User: Which surface of the Sm-like protein LSM7 from Arabidopsis thaliana does this antibody Fv cover?

Target: MSGRKETVLDLAKFVDKGVQVKLTGGRQVTGTLKGYDQLLNLVLDEAVEFVRDHDDPLKTTDQTRRLGLIVCRGTAVMLVSPTDGTEEIANPFVTAEAV

Starting Fv: VH: QVQLKQSGPGLVQPSQSLSITCTVSGFSLTDNEVHWVRQSPGKGLEWLGLINDEDIEAYSPAFISRLSISEDNSKSQVFFKMNSLQADDTAIYFCARQPIPYKKEENDYWGQGTSVTVSS VL: DIVMTQSQKFMSTTVGDRVSITCKASQNVGNFVAWYQQKPGQSPKLLIYSASSRYTGVPDRFTGSGSGTDFTLTISNMQSEDLADYFCQQTLYFSEQTFGGGTKLEIK

Model: It covers strands and adjoining loops where the target's R27, R52, R65, R66 and R73 mingle with hydrophobic L23, L67 and I70. Numbering is sequential along each chain, not by an antibody scheme. All structures and effects here come from computation rather than experiment.

User: Does heavy-chain E57→Y + light-chain S95→H improve predicted recognition?

Model: No, it worsens sharply. In the starting parent, E57 in CDR-H2 forms a salt bridge with target R73, and S95 in CDR-L3 hydrogen-bonds to the backbone of target L67 and L69. The mutant cannot be placed reliably, so its contacts offer no explanation.

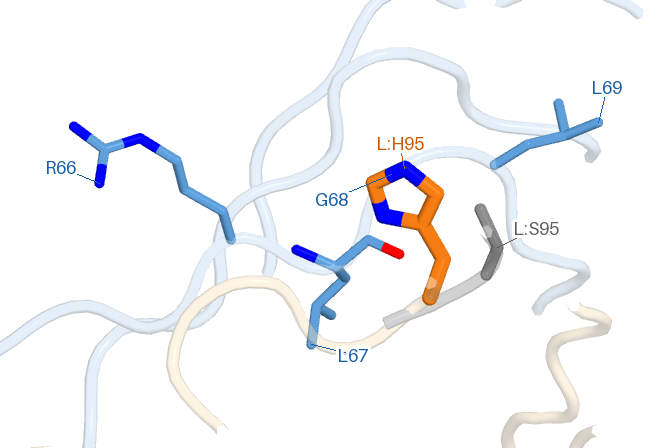
Light-chain S95→H near target R66 to L69, with the old side chain gray, the new one orange and target residues blue. Each close-up shows one of several predicted models, with close polar atoms joined by dashes; the text goes by what most predictions agree on, which may be fewer bonds.

User: Is the predicted effect of heavy-chain E57→M + light-chain L92→Q on affinity positive, negative or null?

Model: Negative. Methionine keeps the backbone hydrogen bond to target V71 but cannot pair with R73's charge. In CDR-L3, glutamine only grazes target R66, which leucine packed against. Either loss could contribute.

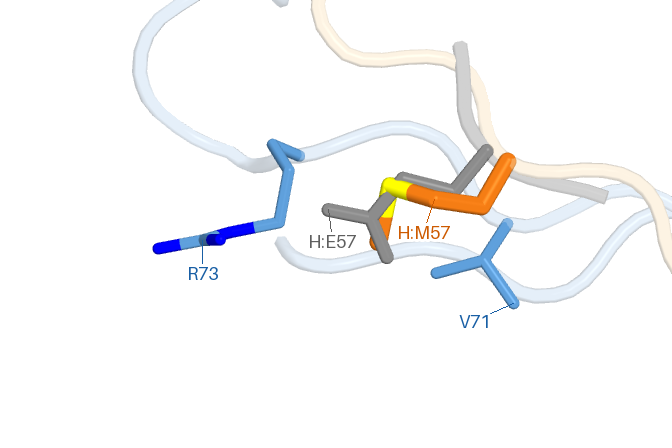
Heavy-chain E57→M with target V71 and R73.

User: Is heavy-chain D31→Y + Y59→F predicted to bind more strongly or weakly than the parent?

Model: Much more weakly. D31 in CDR-H1 gives up its salt bridge to target R52, and tyrosine merely brushes G25. Position 59 in CDR-H2 makes little contact either way, so the lost charge is the likelier cause.

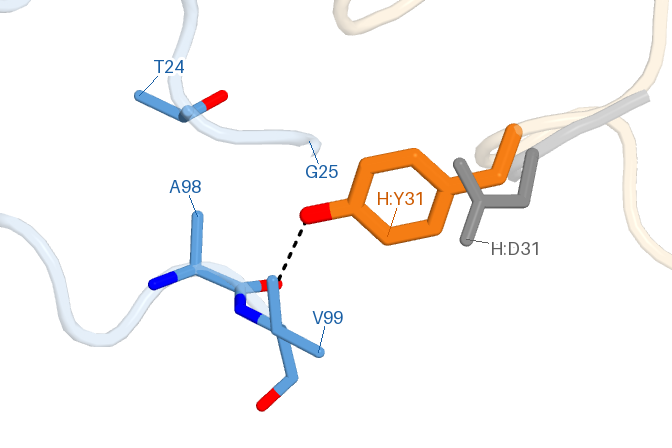
Heavy-chain D31→Y near target T24 and G25, with the old binder overlaid on the new pose.

User: Is predicted binding enhanced by heavy-chain E33→D?

Model: No, it is diminished. This CDR-H1 acid still pairs with target R65, but heavy-chain D55 stops packing against target R27. The shorter side chain may hold its salt bridge only at the cost of shifting the loops.

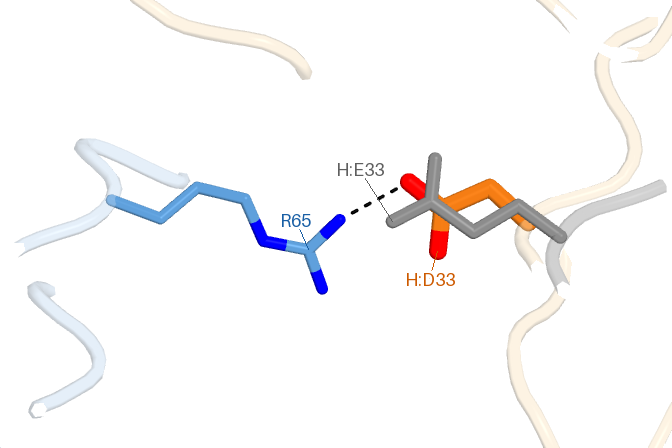
Heavy-chain E33→D with target R65.

User: Does heavy-chain N52→I + light-chain F32→Y improve predicted recognition?

Model: Yes, and this mutant becomes the parent. In CDR-H2, isoleucine gives up asparagine's hydrogen bond to target R27, which now pairs with heavy-chain D31. In CDR-L1, tyrosine's added hydroxyl turns a glancing contact with target R66 into a hydrogen bond. Neither substitution can be credited alone.

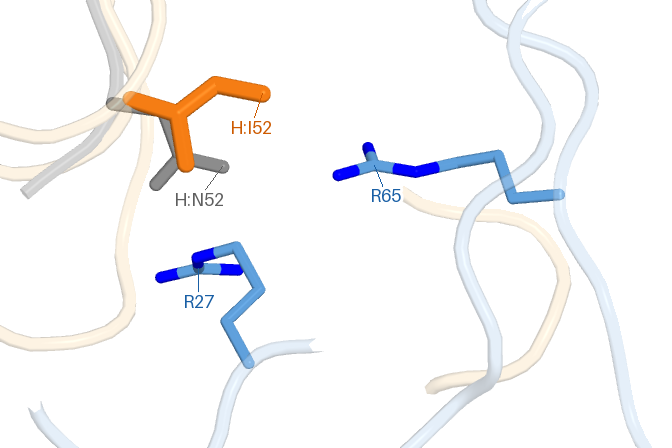
Heavy-chain N52→I with target R27 and R65.

User: What effect is heavy-chain D55→E expected to have on affinity?

Model: A positive one, so it joins the parent. This CDR-H2 residue keeps its salt bridge to target R27, backbone bond to R73 and packing on A76. The extra methylene apparently supplies reach, since glutamate also packs against target L23 and hydrogen-bonds to the G25 backbone.

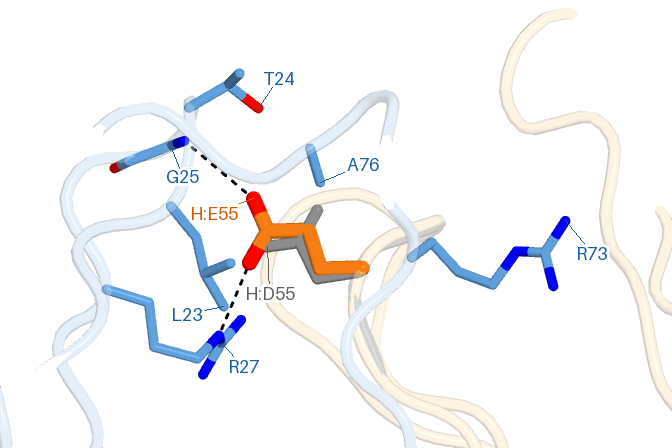
Heavy-chain D55→E with target L23, G25, R27, R73 and A76.

User: Is heavy-chain A58→G + light-chain Y93→D a stronger or weaker binder in the predictions?

Model: Neither, it is about on par, and the parent stays. Position 58 in CDR-H2 hardly meets the target either way. In CDR-L3, aspartate keeps tyrosine's packing on target R66 and G68 and adds a salt bridge to R66, with no net gain for the pair.

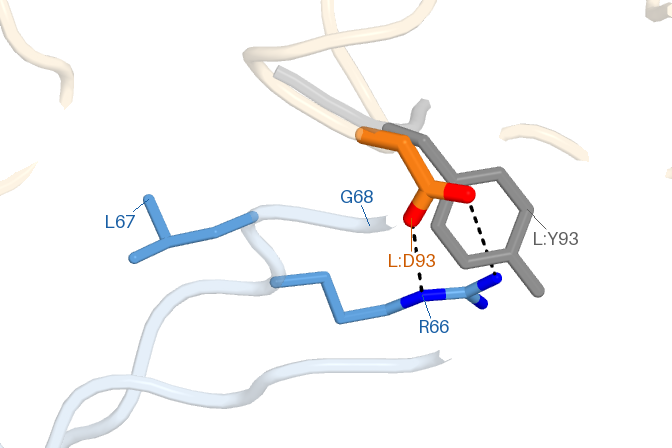
Light-chain Y93→D with target R66, L67 and G68.

User: Does heavy-chain E54→N + I56→Y enhance modelled binding?

Model: No, it diminishes it greatly. In CDR-H2, position 54 stays peripheral, while I56 had rested against target L23 and I70. Tyrosine leaves L23 and reaches E49 and R65, and light-chain S95 loses its bond to target L69. Despite new hydrogen bonds, the ring may be too bulky.

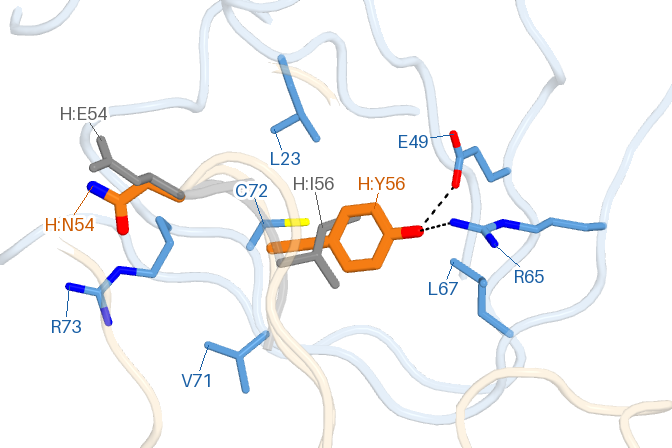
Heavy-chain E54→N + I56→Y with target L23, E49, R65 and R73.

User: Does heavy-chain Y102→L improve predicted recognition?

Model: No, recognition is essentially unaffected, and the parent stays. This CDR-H3 residue loses its hydrogen bond to target E49 and packing on V51 but still lies against R65. Those lost contacts seem dispensable.

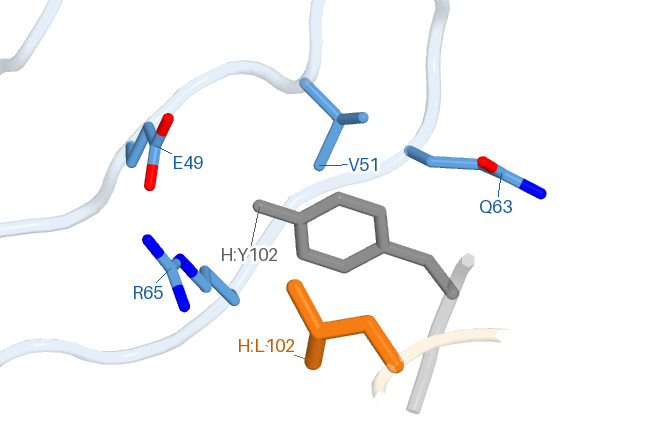
Heavy-chain Y102→L with target E49, V51 and R65.

User: What is the computed effect of heavy-chain I56→T + light-chain F94→L on affinity?

Model: Strongly negative. Threonine, smaller and more polar, only skims target L23 and I70. In CDR-L3, leucine retains the backbone bond to target R66 but loses phenylalanine's packing on R65. Heavy-chain D31 also loses its salt bridges, so the disturbance spreads beyond the substitutions.

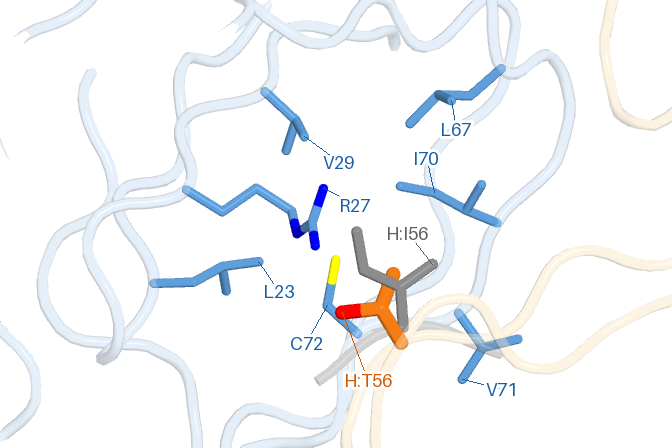
Heavy-chain I56→T with target L23 and I70.

User: Should heavy-chain I52→P bind more strongly or weakly than the parent?

Model: It is predicted to bind far more weakly. Isoleucine only brushed target R27 and R65, yet with proline, heavy-chain D31 loses its salt bridges to R27 and R52. Proline's constrained backbone may reshape CDR-H2 and shift the pose.

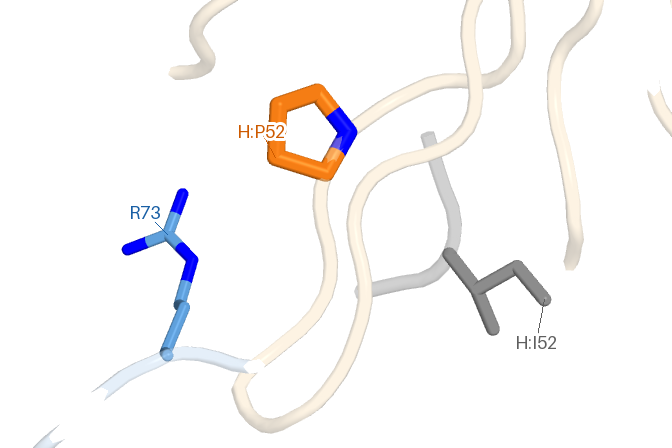
Heavy-chain I52→P near target R73, with the old binder overlaid on the new pose.

User: Is predicted binding enhanced by heavy-chain I52→K + A58→V?

Model: No, it falls steeply. Valine adds packing on target I70 and lysine pairs with E49, but lysine's positive charge also sits close to R27 and R65. Repulsion is a plausible cause, and heavy-chain D31 loses its hold on R27.

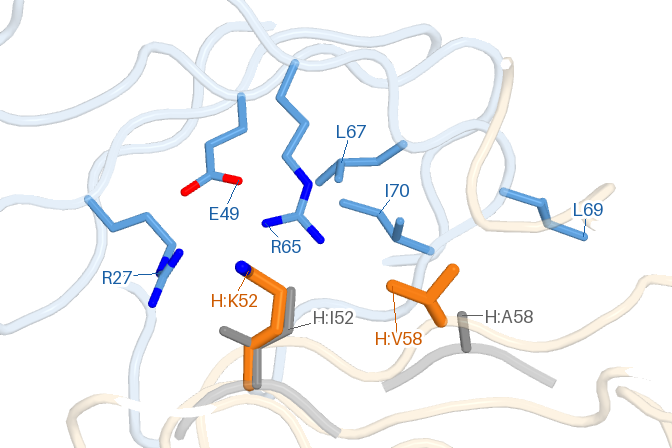
Heavy-chain I52→K + A58→V with target R27, E49, R65 and I70.

User: Does heavy-chain I56→Y + light-chain Y93→T improve modelled recognition?

Model: No, it worsens greatly. Tyrosine again trades target L23 for E49 and R65, while threonine loosens the packing on R66 and G68. A similar outcome with a different partner substitution points toward Y56 as a liability.

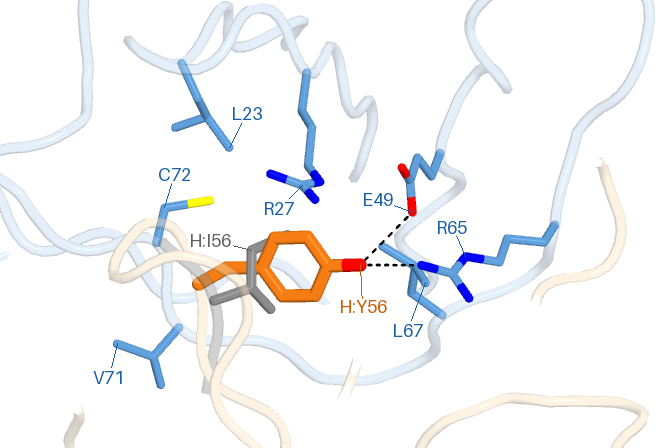
Heavy-chain I56→Y with target L23, R27, E49 and R65.

User: Is the expected effect of heavy-chain E55→L + A58→F on affinity positive, negative or null?

Model: Strongly negative. Leucine keeps the backbone bond to target R73 but loses the polar links to G25 and R27. Phenylalanine packs against target L67 and I70, and heavy-chain I56 loses I70. Both lost polarity and crowding could matter.

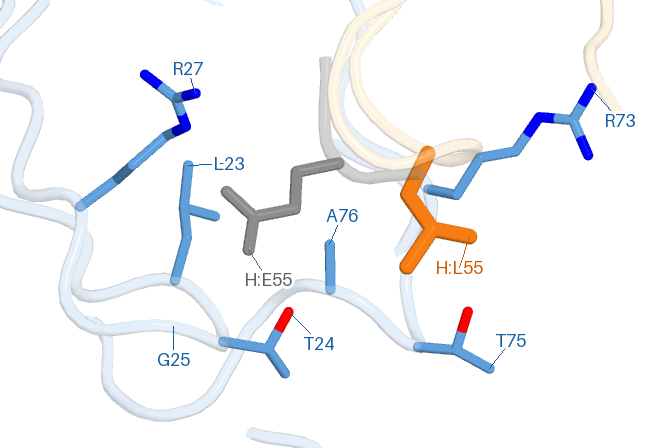
Heavy-chain E55→L with target G25, R27, R73, T75 and A76.

User: Is heavy-chain D31→E + E55→R a stronger or weaker predicted binder?

Model: Neither, it roughly matches the parent, which stays. E31 still pairs with target R52, but both positions lose their salt bridges to R27. Arginine instead hydrogen-bonds to target T24 and keeps the A76 and R73 contacts. Position 55 may need polar reach more than negative charge.

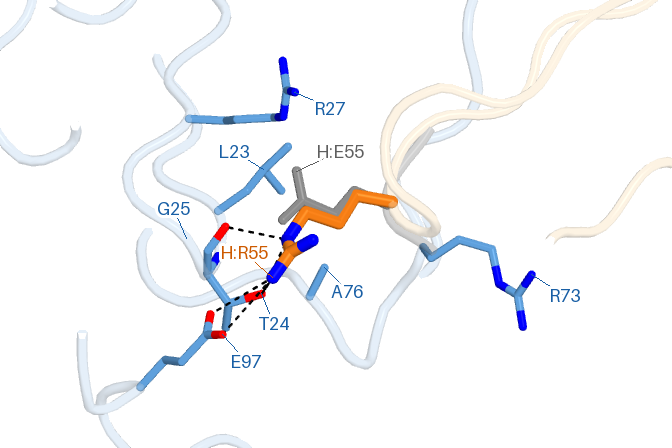
Heavy-chain E55→R with target T24, R27, R73 and A76.

User: Does heavy-chain E33→R + E57→Q enhance computed binding?

Model: No, it is greatly diminished. The salt bridges to target R65 and R73 disappear, although glutamine keeps the backbone bond to V71. The new arginine pairs with target E49 but lies near R27. Removing acids while adding positive charge probably suits this basic surface poorly.

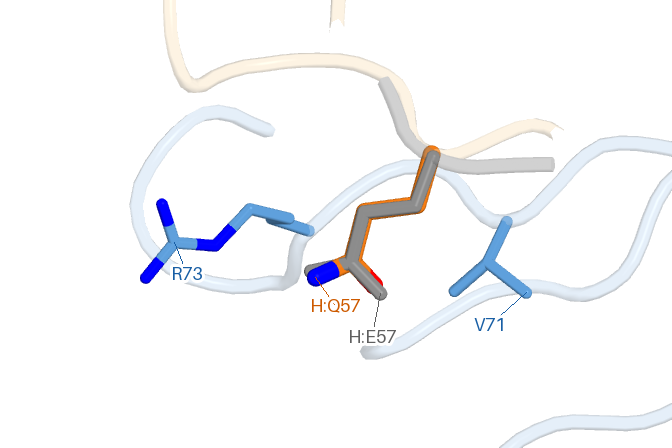
Heavy-chain E57→Q with target V71 and R73.

User: Does heavy-chain Y102→Q + light-chain Y93→V improve predicted recognition?

Model: Yes, and this mutant becomes the parent. Glutamine leaves target E49 and V51 to lie along Q63, T64 and R65. Heavy-chain K103 takes over E49 and V51, despite nearby R27. Valine keeps the packing on target R66. The CDR-H3 rearrangement may help, but the substitutions' contributions cannot be separated.

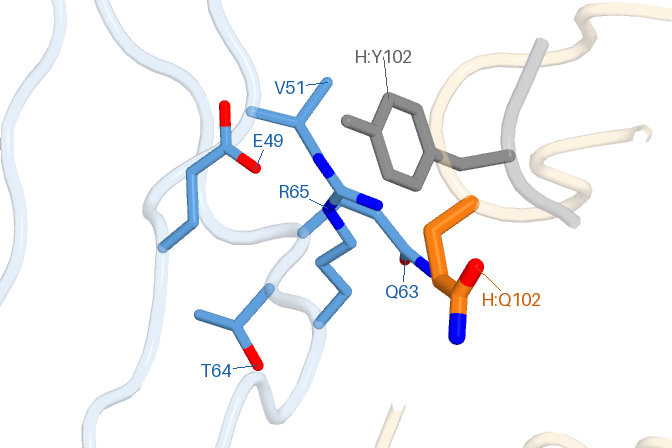
Heavy-chain Y102→Q with target E49, V51, Q63, T64 and R65.

User: What effect is light-chain F94→A predicted to have on affinity?

Model: About null, so the parent stays. Alanine loses the packing on target R65 but keeps the L67 contact and backbone bond to R66. The ring seems dispensable here, which suggests that I56→T caused the earlier decline alongside F94→L, although that parent differed.

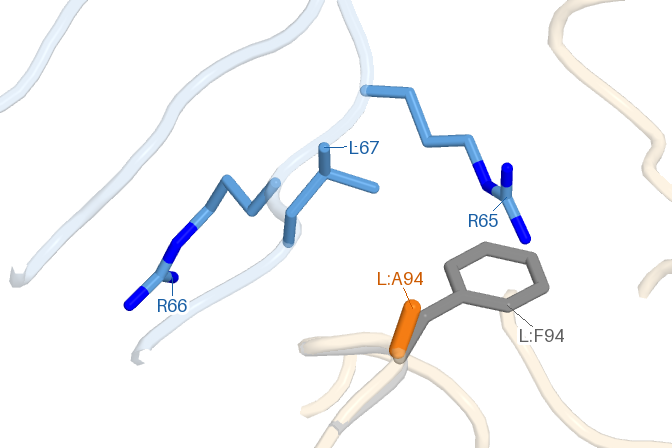
Light-chain F94→A with target R65, R66 and L67.

User: Which design comes out best overall?

Model: The one carrying heavy-chain N52→I + D55→E + Y102→Q and light-chain F32→Y + Y93→V. It has a confidently modelled interface and is predicted to bind far better than the start.

Final Fv: VH: QVQLKQSGPGLVQPSQSLSITCTVSGFSLTDNEVHWVRQSPGKGLEWLGLIIDEEIEAYSPAFISRLSISEDNSKSQVFFKMNSLQADDTAIYFCARQPIPQKKEENDYWGQGTSVTVSS VL: DIVMTQSQKFMSTTVGDRVSITCKASQNVGNYVAWYQQKPGQSPKLLIYSASSRYTGVPDRFTGSGSGTDFTLTISNMQSEDLADYFCQQTLVFSEQTFGGGTKLEIK

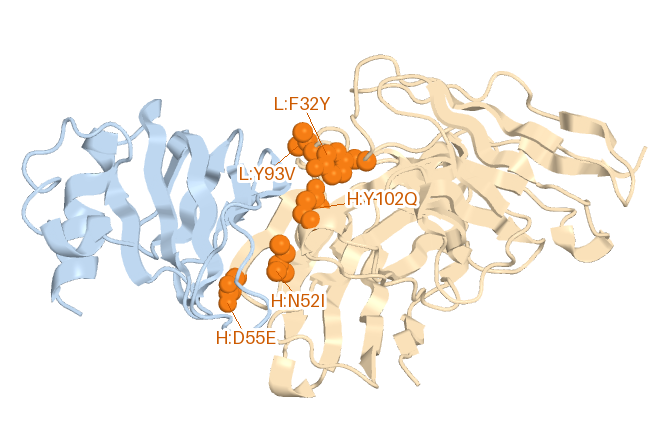
The final complex, with the target pale blue, the binder pale orange and side chains that differ from the start as orange spheres.

User: What does this target want from a binder?

Model: The predictions favor acids facing its arginines: heavy-chain D31 toward R27 and R52, E33 toward R65, and E57 toward R73. At heavy-chain 55 they favor a long polar side chain, with glutamate beating aspartate, and at 56 a medium-sized hydrophobe against target L23 and I70. Heavy-chain E57 and light-chain F94 and S95 also bond to the target through their backbones, and F94's ring appears optional.

Heavy-chain I52 with light-chain Y32, and heavy-chain Q102 with light-chain V93, are favored as pairs. The predictions argue against shortening heavy-chain E33 or placing proline at 52. Less directly, since these came with other substitutions, they disfavor tyrosine or threonine at heavy-chain 56, positive charge at 33 or 52, and removing the acid at 31 or 57.